# Recognition of an acyl-CoA thioester hydrolase by a minibinder

The target was an acyl-CoA thioester hydrolase.

Target sequence: MTTDPRLPDRVPTLRTQARPADVNMHGDIFGGWIMAQVDIAGGIAAAWRAKGRVATVAVKEFVFKQPVLVGDVLSFFTEIDHVGHTSVTVRVEVYAQRTPSNVEVIKVTEALLTYVAVGEDRRPRPVDQPVERP

Starting binder: SSFLEGMDPEEQVRYYFEQAFEFAKREGLRTLRLLAYFLEYQIKKNPEFKEVLEEIKKKVEEAINQ

The two are predicted to dock like this:
Amino acid sequence: MTTDPRLPDRVPTLRTQARPADVNMHGDIFGGWIMAQVDIAGGIAAAWRAKGRVATVAVKEFVFKQPVLVGDVLSFFTEIDHVGHTSVTVRVEVYAQRTPSNVEVIKVTEALLTYVAVGEDRRPRPVDQPVERP
Amino acid sequence: SSFLEGMDPEEQVRYYFEQAFEFAKREGLRTLRLLAYFLEYQIKKNPEFKEVLEEIKKKVEEAINQ
């Protein structure tokens, strides 16, 4: 009996496929694309927590664990790490599934990003006081 | 990869972050701002590459302010 590798037992915040780009072992172009996808996933989680628009204000950690290959299906899992007065810090973990010959699950990236809840004037607001409450 | 094997580490860092900058310019302001924050993180993590990373960060910031 063979046990398959597994993703976290929850719904990912974002799932997408790595497209043809200049992805190589040093990862700068790949790093840029993954960084952008991680920010999107973290922003979704932070916006749900803050019930409104957020803006990225810091990258606290960003670890490239394994290379991502063109064609990998990437799943982005988010978890709220910390909620400040106006800020939400989100942990993002990224897993690749590598097909077609073998469905391997590989953890490729781990990151910690901080977002700030913003109001209509784009100024910081308390996370728990969304703008659109009458 | 044989192309990059002929570069010293600073040349490799420059190549990769200049490619990241070209990507960010195509994506727009959000990605440019994100790249600036990522470069701040990288400068702290890899101080031996501070000069090349700060040079690229300056270009990114100039692009943001245009």

Nothing was measured in the laboratory, so every structure and outcome described here is a computed prediction.

## The target's loop and helix

The first candidate, Y16I, was predicted to bind about as well as the starting design, which remained the template. Tyr16, in the binder's second helix, had only grazed the target's loop residues Asn24 and His26, and isoleucine brushed Phe30 instead. One marginal contact had replaced another, apparently at little cost.

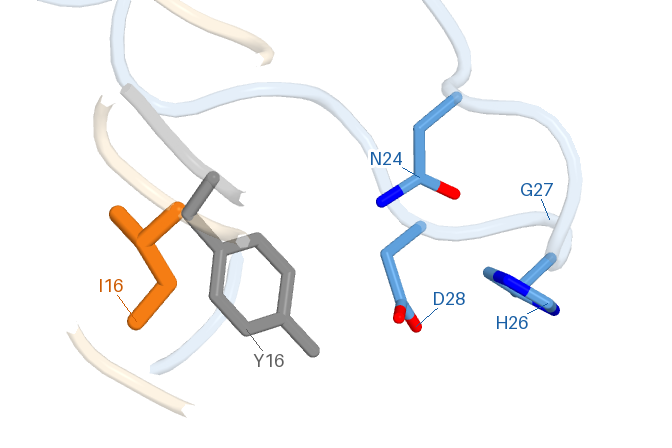
Y16I near target Asn24, His26, Gly27 and Asp28, with the old side chain gray, the new one orange and target residues blue. Here and below, any dashes link polar atoms that lie close in one sampled model; some don't hold up in repeat predictions, and the text doesn't count them.

With L35F on the binder, predicted binding fell, and the template stood. Leu35, in the third helix, had rested against the target's helical Met35, whereas the phenylalanine candidate could not be placed reliably on the target. A rigid ring may have been too bulky for the space that leucine occupied.

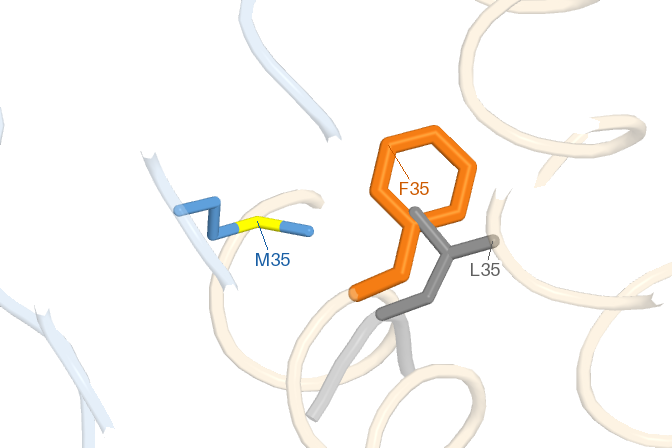
L35F beside target Met35.

L34K+F38L was a probable impairment and was set aside. Leu34 of the third helix had lain against target Met35 and Asp39, and Phe38, one turn along, against Met35, Phe62 and Phe64. The new complex was too uncertain to read. Lysine might have paired with Asp39, but it also brought charge to a largely nonpolar patch, and its effect could not be separated from that of F38L.

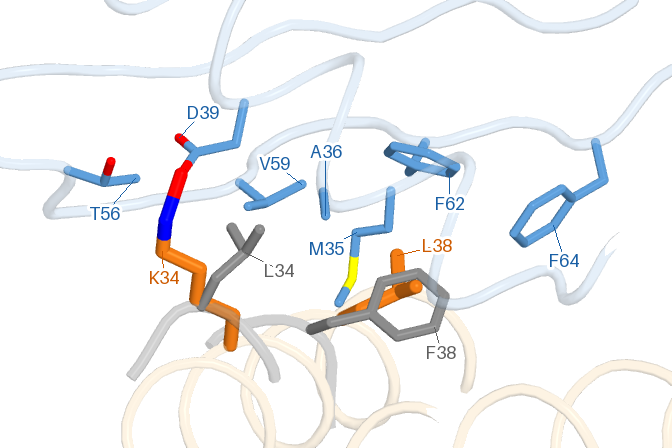
L34K+F38L among target Met35, Asp39, Phe62, Phe64 and their neighbours.

## The strand from Thr56 to Phe64

The prediction for Y37L placed it above the template, and it was carried forward. Tyr37, in the third helix, had covered Val57 and Ala58 of the target's strand. Leucine kept both and added Thr56, while binder Phe23 picked up target Phe30. The smaller aliphatic side chain probably let the helix settle more comfortably against the strand.

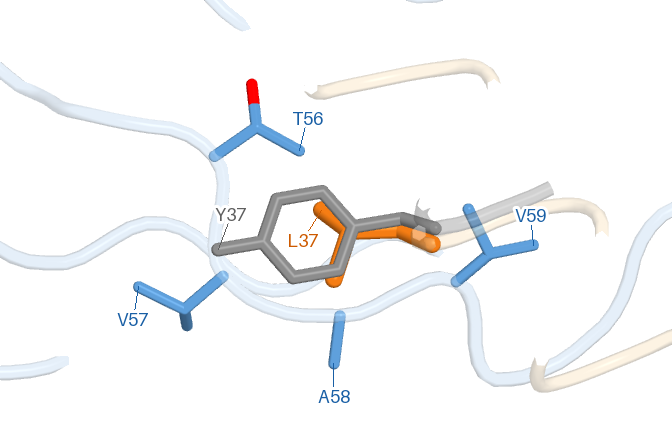
Y37L against target Thr56, Val57, Ala58 and Val59.

Y41V sent predicted binding sharply down and was not kept. Binder Tyr41, one turn beyond Leu37, had stretched across target Val59, Lys60, Glu61 and Phe62 and made a hydrogen bond to the Phe62 backbone. With valine, no dependable arrangement of the complex emerged. In this template, nothing seemed to compensate for the loss of the ring and its hydroxyl.

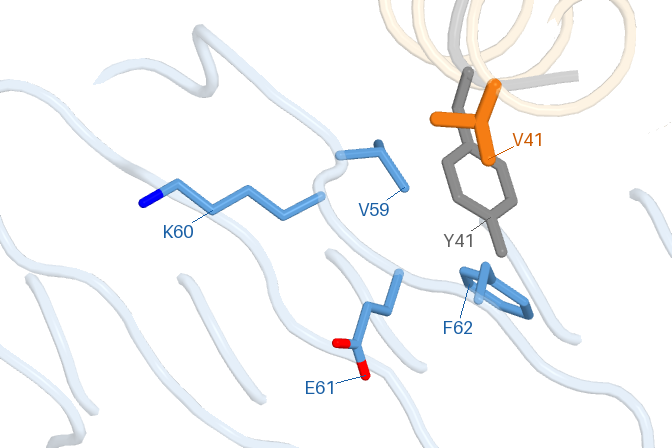
Y41V beside target Val59, Lys60, Glu61 and Phe62.

## Between the glycine pair and the strand

A20M was a probable improvement and became the new template. Ala20, in the binder's second helix, had touched target Phe30, while methionine reached Gly32 and Met35 in the target's helix. Glycine leaves backbone exposed, and a long, flexible, nonpolar side chain could plausibly cover that surface and meet Met35 as well.

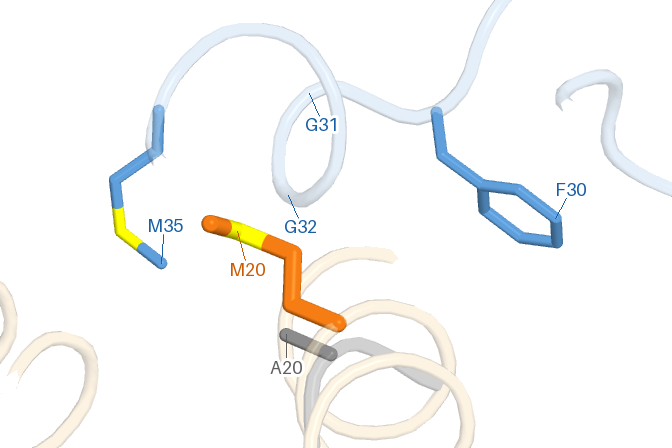
A20M near target Phe30, Gly31, Gly32 and Met35.

F38V+Y41V came out above the template in predicted binding, and both substitutions were retained. Val38 kept the target's Met35 and Phe62, trading Phe64 for Val59. Val41 met only Lys60, without the tyrosine's hydrogen bond. Elsewhere, binder Tyr16 gained target Gly31 and Phe64, Met20 gained Gly31, and Leu37 lost Thr56.

Removing two rings may have allowed the binder to reseat, with its second helix taking over at Phe64. Y41V alone had fared very poorly, but this candidate also contained Met20 and Val38, and either or both could have accounted for the reversal.

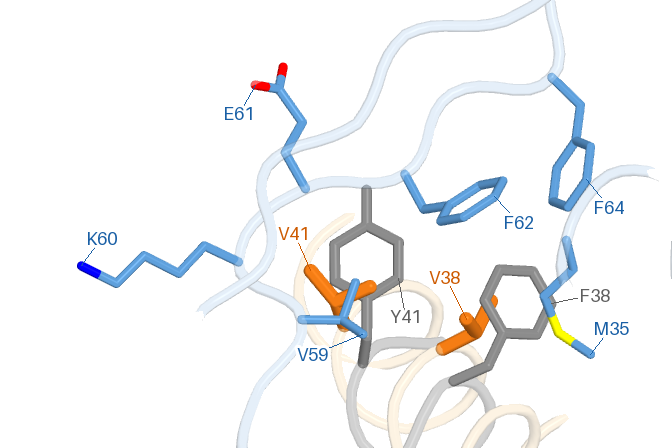
F38V+Y41V against target Met35, Val59, Lys60, Glu61, Phe62 and Phe64.

P9T left predicted binding flat and was not adopted. Neither proline nor threonine at this position, early in the binder's second helix, held any lasting contact with the target. Binder Phe3 left target His26 and formed a backbone-to-backbone hydrogen bond with Phe64, which binder Leu4 also touched. The amino terminus thus shifted with no evident net benefit.

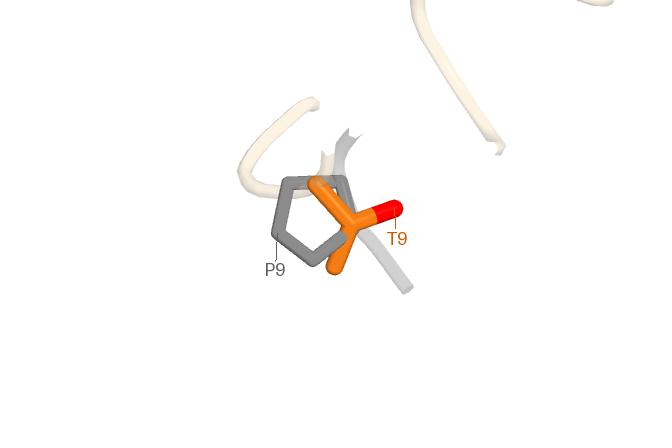
P9T, with no target residue close enough to be drawn.

## The surface around Val59

L37I was a probable severe impairment, so leucine stayed. Binder Leu37 had by then been lying along target Val57, Ala58 and Val59, but the isoleucine candidate found no convincing placement. Since the two residues are isomers, shape was the likely cause. Isoleucine branches next to the backbone, which may have suited the helix and its fit to the strand less well.

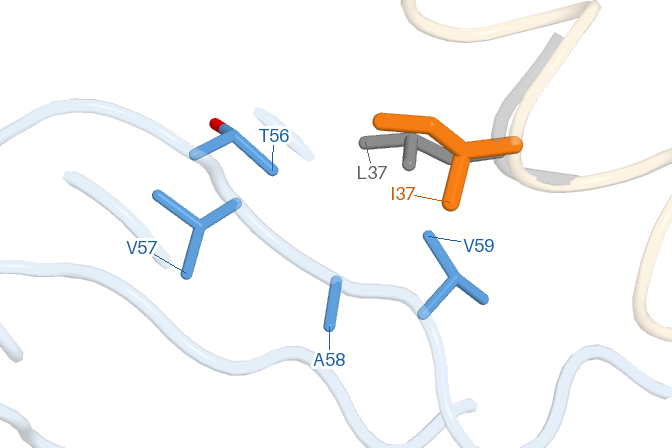
L37I beside target Thr56, Val57, Ala58 and Val59.

The prediction put L34M+V38I far below the template, which was unchanged. Binder Met34 kept leucine's partners, target Met35 and Asp39, and extended to Val59, Phe62 and Leu113. Ile38 touched the same residues as valine had: Met35, Val59 and Phe62. The contacts alone did not explain the loss, although two larger side chains sharing Val59 and Phe62 might have crowded one another.

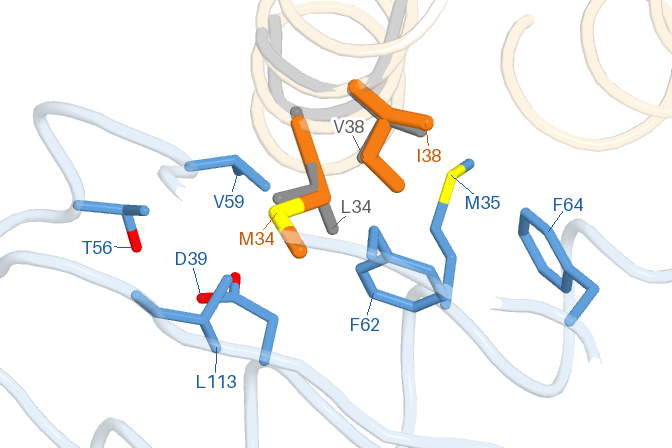
L34M+V38I among target Met35, Asp39, Val59, Phe62, Leu113 and their neighbours.

With L34F+V41L, predicted binding dropped steeply, and the pair was discarded. Binder Phe34 added target Thr56, Val59, Phe62 and Leu113 to Met35 and Asp39, while Leu41 spread from Lys60 to Val59, Glu61 and Phe62. Binder Arg30 gained a hydrogen bond to the Asp39 backbone, and Leu37 regained Thr56.

There were also losses. Binder Phe23 left target Phe30, Val38 left Phe62, and Gln42 gave up a hydrogen bond to the Phe62 backbone. The added bulk may have displaced more useful interactions, though neither substitution could be blamed individually.

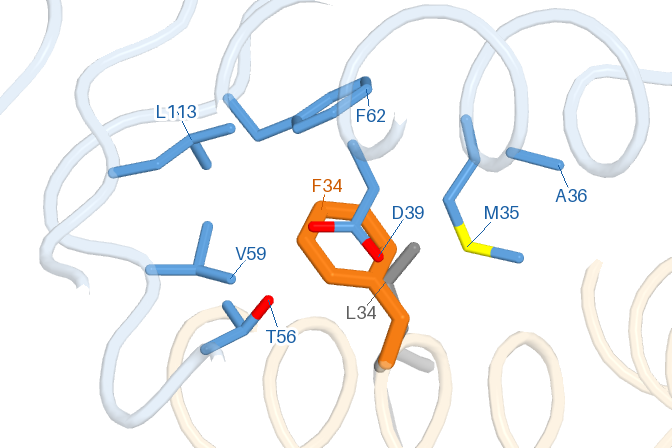
L34F near target Met35, Asp39, Thr56, Val59, Phe62 and Leu113.

## The helix from Gly31 to Ala36

Y16E+T31V was a probable improvement, and both substitutions entered the template. Binder Tyr16 had been resting on target Gly31 and Phe64, whereas glutamate made no persistent contact. In the third helix, Thr31 had skimmed target Met35, and valine lightly touched both Met35 and Ala36. Exchanging a hydroxyl for a methyl may have suited those nonpolar neighbours, and glutamate is well suited to solvent. The contacts gave no clear explanation, however, and neither substitution was tested alone.

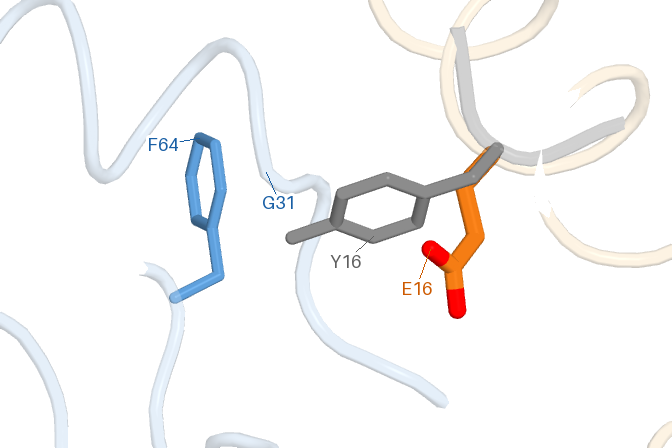
Y16E near target Gly31 and Phe64.

M20Q+K45W fell far below the template in predicted binding and was dropped. Binder Met20 had bridged target Gly31, Gly32, Met35 and Phe64, but glutamine kept only the glycines. Further along the binder, Lys45 had grazed target Lys60, and tryptophan merely brushed Lys60 and Glu61. The loss of nonpolar contact at position 20 was a plausible cause, although the tryptophan could have contributed.

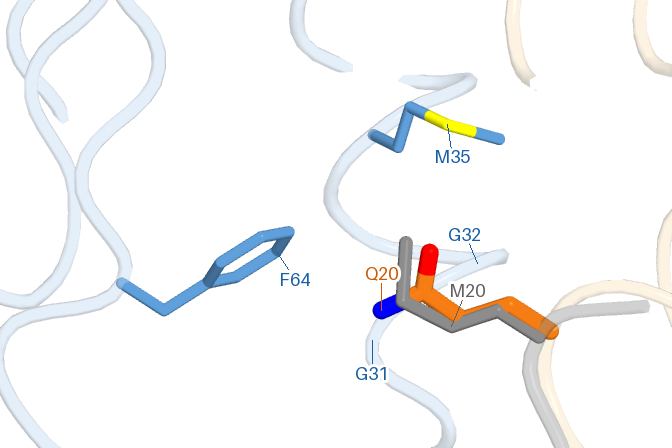
M20Q beside target Gly31, Gly32, Met35 and Phe64.

## Loop and backbone contacts

With F3H+Q19M, predicted binding held steady, and the template was kept. Phe3, in the binder's first helix, had leaned on target His26, while histidine only skimmed His26 and Asp28. Gln19, in the second helix, had lain against target Phe30, while methionine just reached Asn24. Both contacts loosened without apparent penalty, suggesting that these loop interactions contributed little.

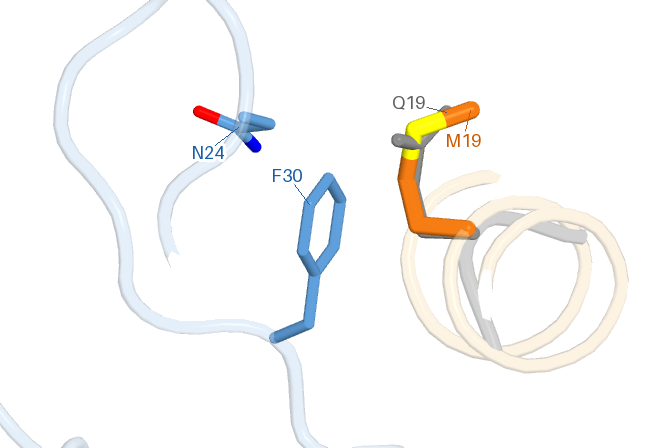
Q19M near target Asn24 and Phe30.

Q42V was a probable impairment and was not retained. Gln42, in the binder's third helix, had formed a hydrogen bond to the backbone of target Phe62. Valine, short and without a polar group, made no stable contact. The loss of that bond was the simplest explanation.

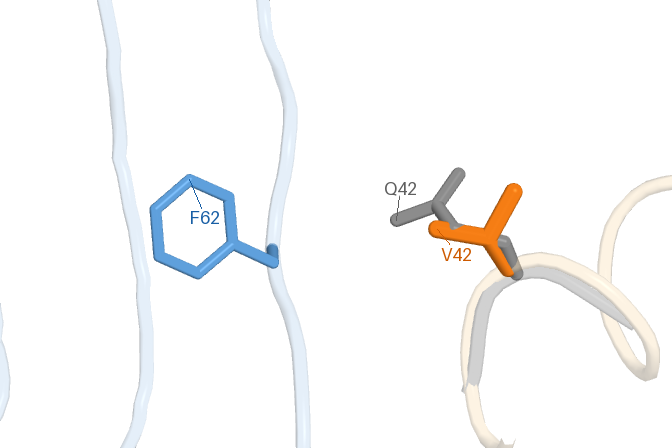
Q42V beside target Phe62.

The prediction for F3K placed it level with the template, which stayed as it was. Lysine lay against target Met25, whereas phenylalanine had met His26. Binder position 3 had now accommodated aromatic, polar and charged residues, as might be expected at a loosely constrained margin.

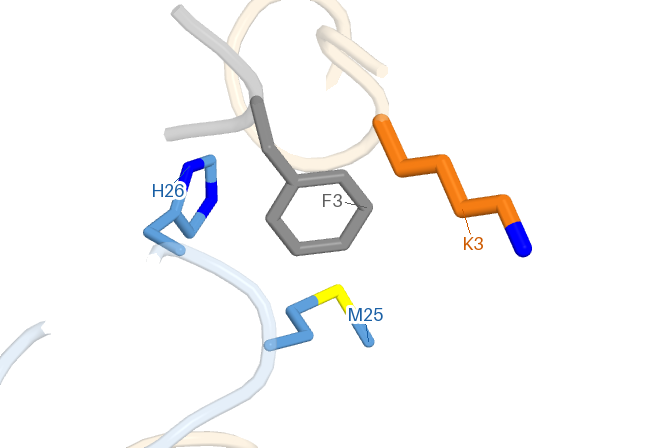
F3K near target Met25 and His26.

## The assembled interface

The best design carried Y16E+A20M+T31V+Y37L+F38V+Y41V. Its interface was modelled with confidence, and it was predicted to bind far better than the starting design.

Final binder: SSFLEGMDPEEQVRYEFEQMFEFAKREGLRVLRLLALVLEVQIKKNPEFKEVLEEIKKKVEEAINQ

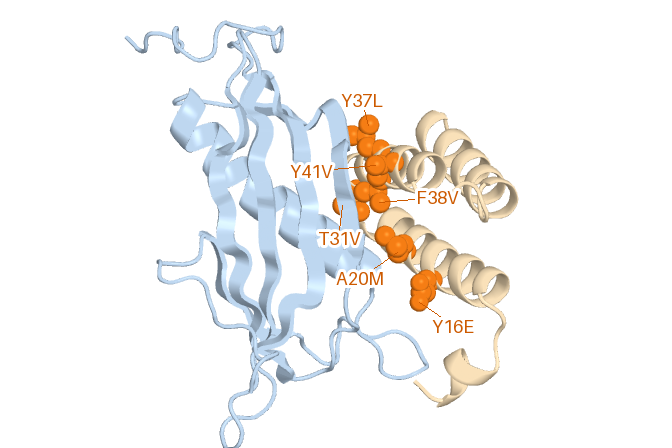
The final complex, with the target pale blue, the binder pale orange and the side chains that differ from the start shown as orange spheres.

## What the target asked of a binder

The predictions favored a nonpolar core around the target's Met35, reached from two binder helices. From the second helix, a long, flexible Met20 spanned target Gly31, Gly32, Met35 and Phe64, while the aromatic Phe23, which was never varied, covered Gly32 and Trp33. From the third, the moderately sized Leu34, Leu35 and Val38 converged on Met35, with Leu34 also meeting Asp39.

Along the target's strand, the predictions preferred leucine at binder position 37, against Val57 to Val59, and a side chain at 42 able to hydrogen-bond to the Phe62 backbone, as glutamine did. Valine at 41 was favored only in the company of Met20 and Val38, and Glu16 and Val31 were supported only as a pair. Binder positions 3, 9 and 19 tolerated the substitutions tried.

The predictions argued against phenylalanine at binder position 35, isoleucine at 37 and valine at 42. They also disfavored every candidate that replaced Leu34 and the one that made position 20 polar, although each of those carried a second substitution. Larger side chains that reached more of the surface around target Val59 and Phe62 accompanied much weaker predicted binding, so fit appeared to matter more than the extent of contact.